Substitutions in a minibinder against Winogradskyella dihydroorotase

The target is dihydroorotase from Winogradskyella.

Target sequence: MKKIIFTLLCFGFILTASANNDPKIGDLLTVKTPTAQGFNHVDFPKANILIKRGVVTNYKSVNNETVIIDKVETEANGSTTVILKKQDGSKFFGFLNNVKADYTKAIGAGELVAIK

Starting binder sequence: SNSMEKKLIKILLKIAKIIKKILKKQLKAKVKETKKAGKKYGISKKNVKDSIKQLKKKYKILINIVKAFQIFLLN

Every gain, loss or lack of effect described here is computed rather than measured, as is every structure.

The first mutant has alanine in place of Thr34, in the binder's first helix, and is superior by the score. Either side chain rests against target Ile25, so the hydroxyl seems dispensable beside this nonpolar residue. Binder Ile43 also gains contact with target Asp70. This mutant becomes the parent sequence, the basis for substitution and comparison.

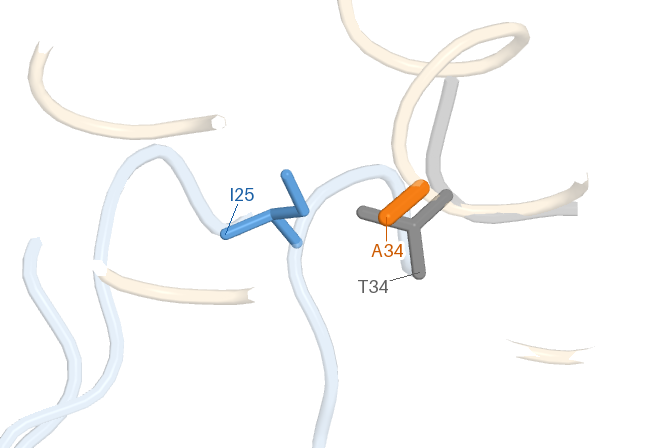
Alanine in place of Thr34 beside target Ile25, with the old side chain gray, the new one orange and the target blue. In every panel, a dashed line is a polar contact in that particular model; some don't hold up in repeat predictions, and the text doesn't count them.

With arginine in place of Ile43 and alanine in place of Leu62, predicted binding is greatly reduced. The original residues touch target Ile25 and Asp70, and Ile14 and Ser18, respectively. Losing two large hydrophobic groups is a plausible cause, but the mutant cannot be reliably positioned on the target.

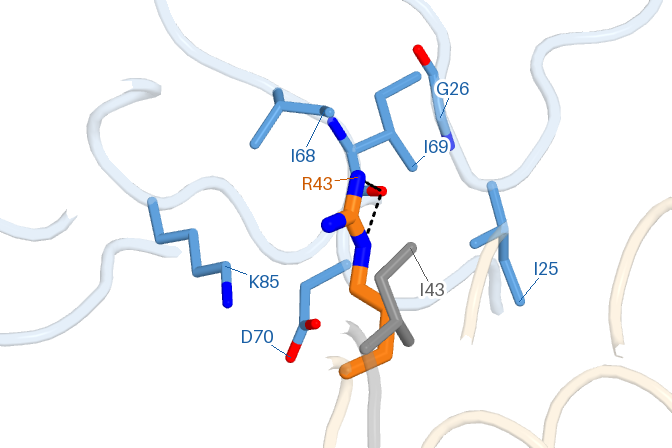
Arginine in place of Ile43, near target Ile25, Asp70 and Lys85.

Leucine in place of Ile19, together with valine in place of Leu62, is predicted to be tolerated. Leu19 keeps target Phe11 and exchanges Leu15 for Ile14, while the shorter Val62 only grazes target Ile14. The rearrangement brings no net gain, and the parent sequence stays.

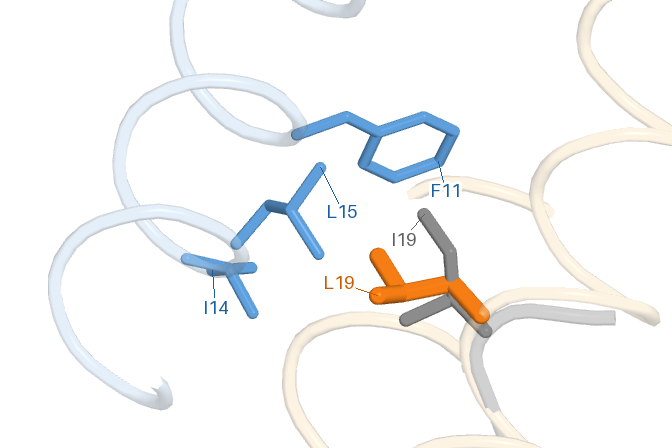
Leucine in place of Ile19, with target Phe11, Ile14 and Leu15.

A mutant with lysine in place of Ser51 and glutamine in place of Phe69 is inferior by the score. Position 51 still meets target Ile25, and Gln69 keeps target Phe6 and Cys10 while adding Phe11 and a hydrogen bond to Thr7. Binder Ile9 loses target Ile4, but the contacts offer no clear explanation.

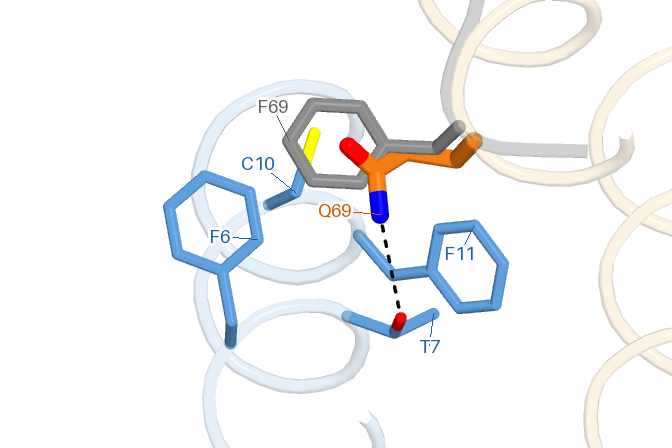
Glutamine in place of Phe69, among target Phe6, Thr7, Cys10 and Phe11.

Arginine in place of Leu62 is predicted to be damaging. It touches target Ala17 and hydrogen-bonds to Ser18, but gives up the leucine's contact with Ile14. Binder Val66 also loses target Ile14, and binder Gln26 its bond to target Ser18. The new polar interaction apparently cannot repay these losses.

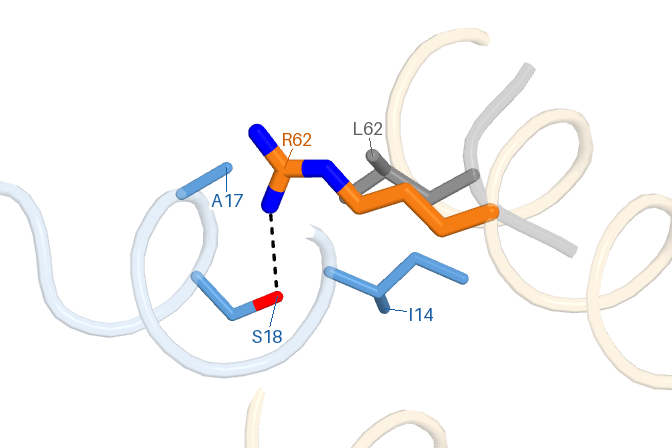
Arginine in place of Leu62, with target Ile14, Ala17 and Ser18.

Isoleucine in place of Ala34 and leucine in place of Val66 together reduce predicted binding. Leu66 reaches target Phe11 as well as Ile14, but binder positions 34 and 48 both lose target Ile25. The bulkier, branched Ile34 may fit poorly there, although its effect is not isolated.

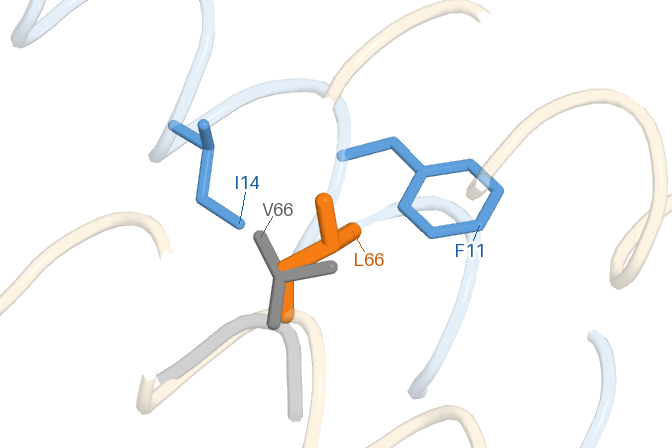
Leucine in place of Val66, beside target Phe11 and Ile14.

With glutamine in place of Ser51 and asparagine in place of Phe69, predicted binding is improved. Longer than serine, Gln51 reaches target Lys24 and hydrogen-bonds to the backbone of target Ile25. Asn69 gives up the ring's contact with target Phe6, retains Thr7 and Cys10, and hydrogen-bonds to Thr7. Either substitution could supply the gain, and both enter the parent sequence.

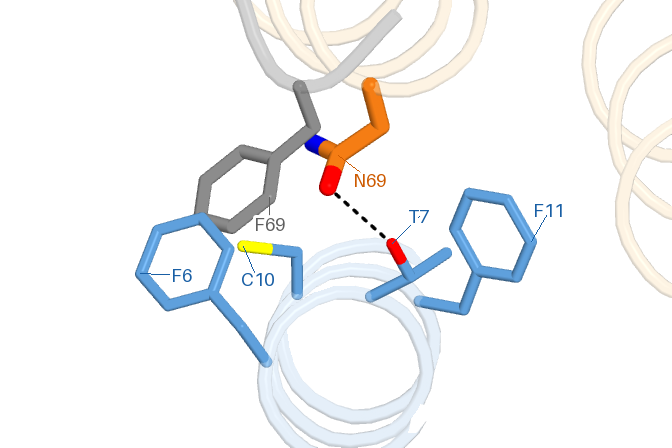
Asparagine in place of Phe69, among target Phe6, Thr7, Cys10 and Phe11.

Methionine in place of Ile19 and tyrosine in place of Leu73 leave predicted binding essentially unchanged. The flexible Met19 extends beyond target Phe11 to Ile14 and Leu15, and Tyr73 adds hydrogen bonds to target Thr7 and the Lys3 backbone. Interactions lost by binder Ala16 and Asn75 may offset these additions, and neither substitution is kept.

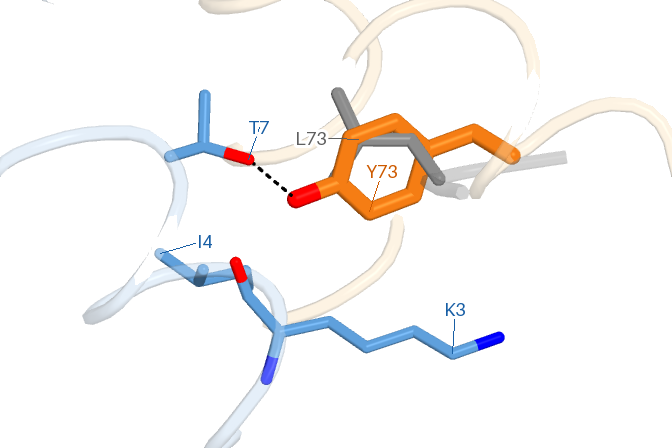
Tyrosine in place of Leu73, with target Lys3, Ile4 and Thr7.

Alanine in place of Ile61 is neutral by the score and is not retained. Neither residue engages the target consistently, which probably explains why trimming this side chain matters so little.

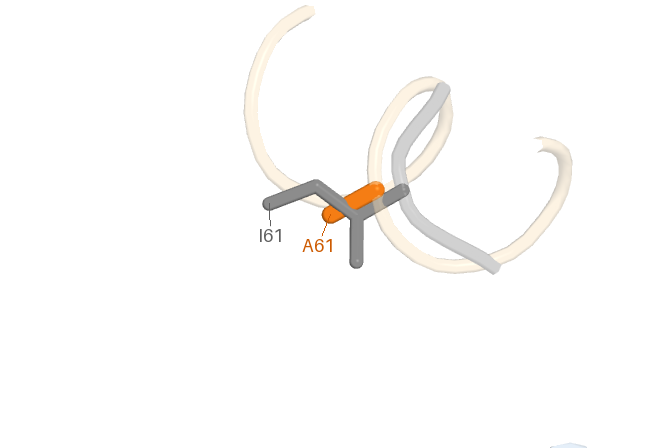
Alanine in place of Ile61, with no target residue near enough to draw.

Phenylalanine in place of Leu12 is predicted to be tolerated. The ring covers the same target residues as leucine: Ile4, Thr7, Leu8 and Phe11. This largely nonpolar surface seems to accept either shape, and the parent sequence keeps leucine.

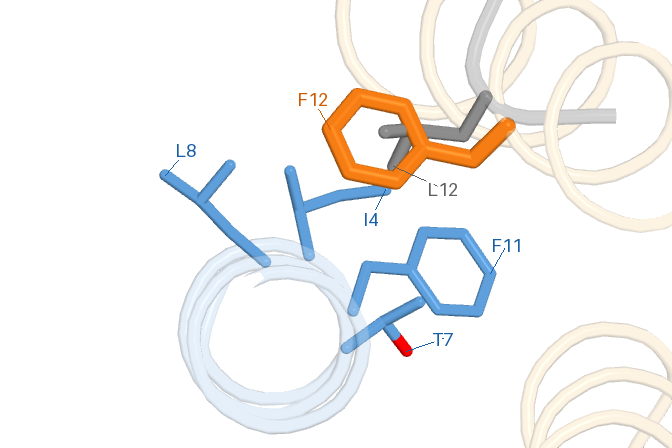
Phenylalanine in place of Leu12, against target Ile4, Thr7, Leu8 and Phe11.

With leucine in place of Gln54, predicted binding is about the same. A hydrogen bond to the backbone of target Val72 gives way to nonpolar contact with that residue, apparently an even exchange. The mutant is set aside.

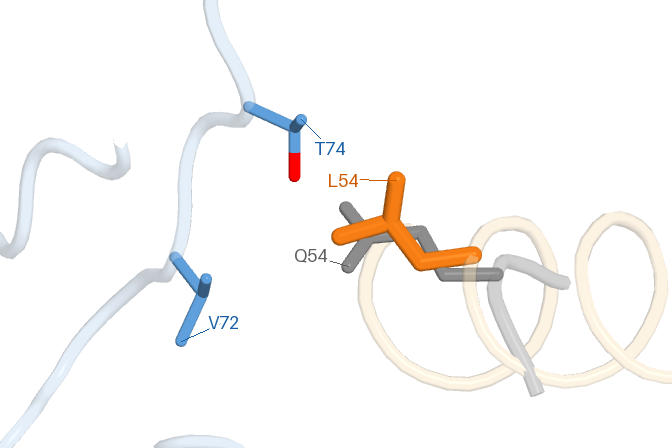
Leucine in place of Gln54, near target Val72 and Thr74.

Isoleucine in place of Val31 makes no appreciable difference to the score and is not adopted. The substitution adds one carbon at a position that has no persistent contact with the target before or after.

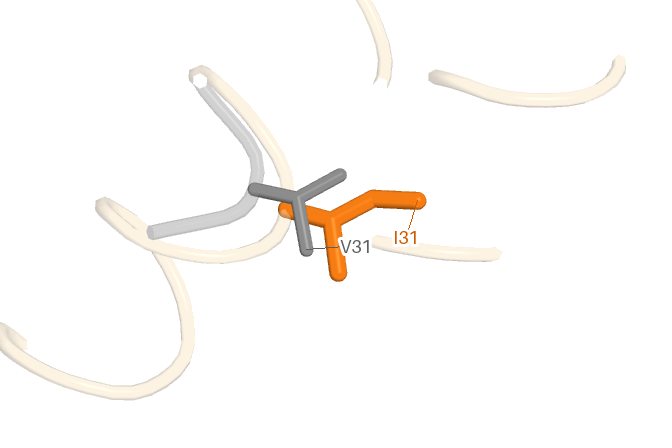
Isoleucine in place of Val31, with no target residue within drawing range.

Arginine in place of Gln54 and tyrosine in place of Phe72 are predicted to be tolerated as a pair. Either ring lies against target Lys3 and Phe6. Arg54 touches target Val72 without the former backbone hydrogen bond, and binder Gln51 loses its bond to target Ile25, suggesting that neither bond is essential. The parent sequence stands.

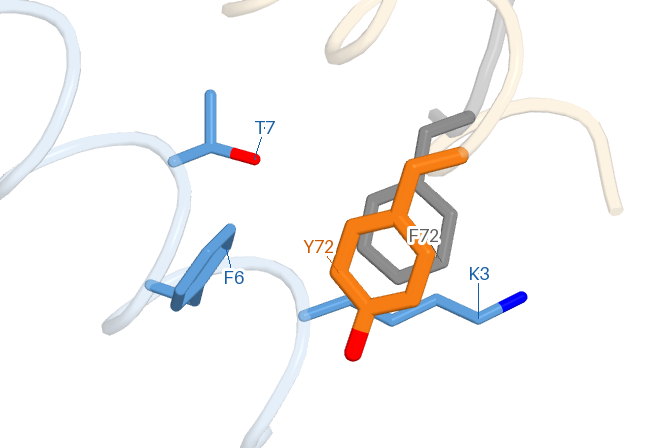
Tyrosine in place of Phe72, with target Lys3, Phe6 and Thr7.

Aspartate in place of Glu5 leaves predicted binding effectively unchanged. The shorter acid preserves the charge, the hydrogen bond to the backbone of target Met1 and the contact with target Ile4. Glutamate remains in the parent sequence.

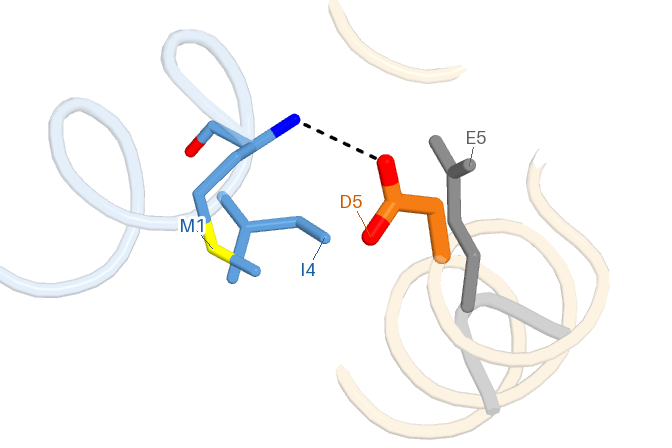
Aspartate in place of Glu5, beside target Met1 and Ile4.

The mutant carrying tyrosine in place of Ala16 and glutamate in place of Gly42 is far inferior by the score. In the parent sequence, Ala16 sits against target Phe11 and the Gly42 backbone hydrogen-bonds to target Lys85. Crowding at the helix or strain in the loop could be responsible, but there is no dependable model of this complex to decide between them.

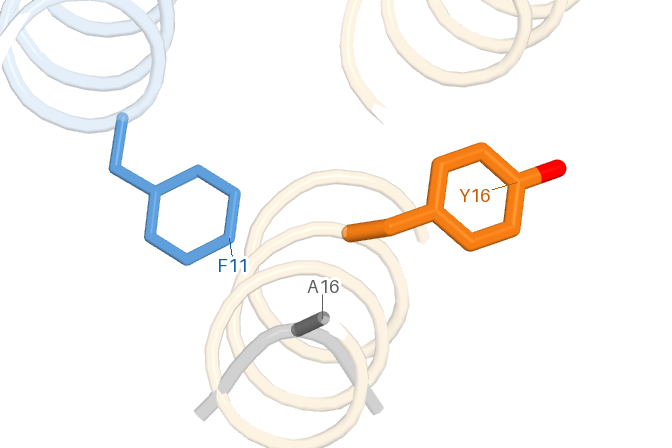
Tyrosine in place of Ala16 near target Phe11, with the mutant superimposed on the parent's pose.

Methionine in place of Leu23 is predicted to be tolerated. Contact shifts one turn along the target helix, from Ile14 to Ser18, with a side chain of similar size and hydrophobicity. The substitution is not carried forward.

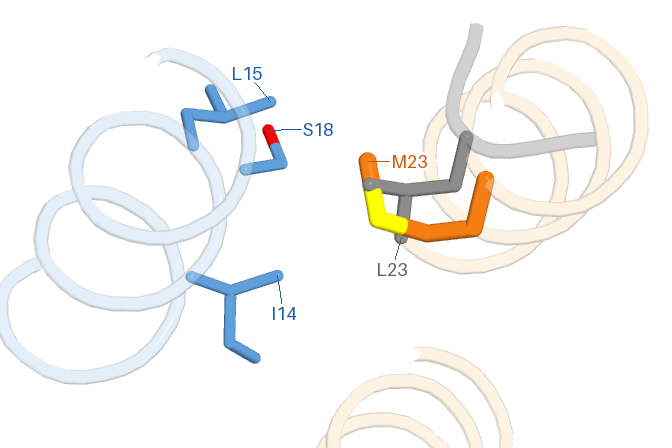
Methionine in place of Leu23, with target Ile14, Leu15 and Ser18.

Glutamine in place of Asn47, combined with glutamate in place of Leu73, sharply reduces predicted binding. Gln47 still touches target Lys71 but lacks asparagine's hydrogen bonds to the side chain and backbone of target Asp70, and binder Gln51 loses its bond to target Ile25. Glu73 hydrogen-bonds to target Thr7 and the Ile4 backbone, yet brings a charge beside a nonpolar residue. Either substitution may be costly.

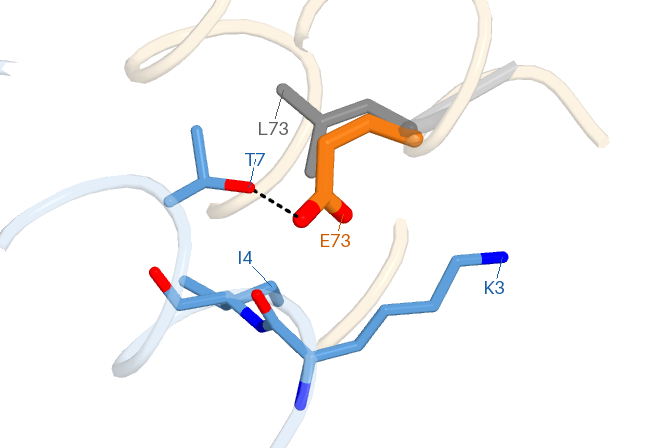
Glutamate in place of Leu73, with target Lys3, Ile4 and Thr7.

Tryptophan in place of Asn47 and leucine in place of Val48 are predicted to be severely damaging together. The hydrogen bonds to target Asp70 vanish again, and binder positions 48 and 34 both part from target Ile25. The recurrence suggests that asparagine suits this site, although it is never replaced alone.

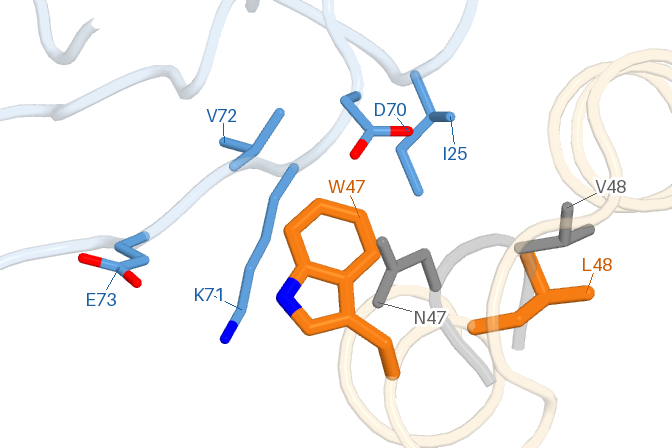
Tryptophan in place of Asn47 and leucine in place of Val48, near target Ile25, Asp70 and Lys71.

Leucine in place of Gln54, paired with methionine in place of Ile65, is predicted to be advantageous. Leu54 loses the backbone hydrogen bond and only brushes target Val72, while Met65 keeps target Ile14 and extends to Phe13. Because Leu54 alone is neutral, the gain probably depends on methionine, whose flexible, sulfur-bearing chain suits an aromatic neighbor. Binder Asn69 meanwhile gains target Phe11 and loses its hydrogen bond to Thr7. Both substitutions are kept.

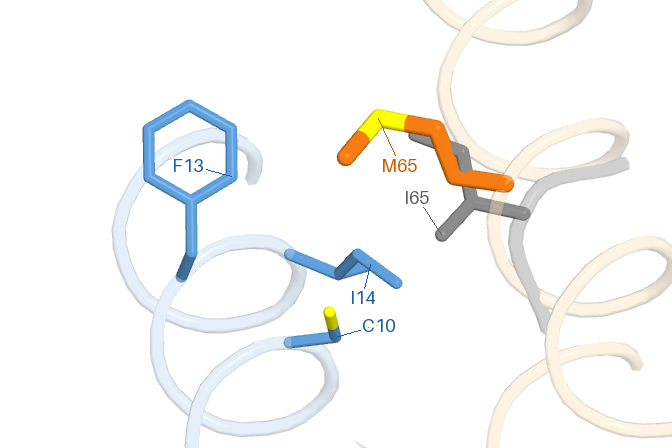
Methionine in place of Ile65, with target Cys10, Phe13 and Ile14.

This mutant is the best overall, far superior to the starting binder by the score, and its interface is confidently modelled. It carries Ala34, Gln51, Leu54, Met65 and Asn69.

Final binder sequence: SNSMEKKLIKILLKIAKIIKKILKKQLKAKVKEAKKAGKKYGISKKNVKDQIKLLKKKYKILINMVKANQIFLLN

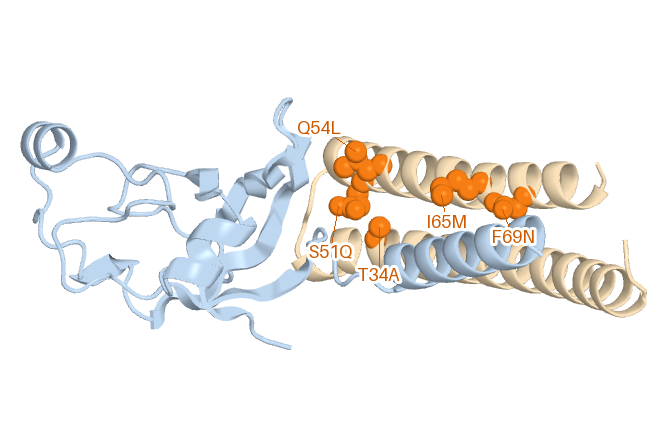
The final complex, with the target pale blue, the binder pale orange and side chains that differ from the start as orange spheres.

The predictions favor a largely hydrophobic face against the target's amino-terminal helix. Binder Leu12, Ile15, Ala16 and Ile19 gather around target Phe11, while binder Leu62, Met65 and Val66 cover target Ile14, with methionine also reaching Phe13. Similar side chains are tolerated at binder positions 12, 19, 23 and 72, but arginine at 62 is disfavored.

Around target Ile25 and Asp70, the predictions favor a small residue at binder position 34, retention of Ile43 and Val48, and hydrogen bonding from Asn47. Binder Gln51 and Asn69 are favored as a pair, whereas lysine and glutamine at those positions are not. On the evidence of paired substitutions only, it is prudent to avoid enlarging binder Ala16, Ala34, Asn47 or Val48, or putting charges at positions 42, 43 and 73. An added hydrogen bond does not by itself ensure better predicted binding, particularly when it displaces nonpolar contact.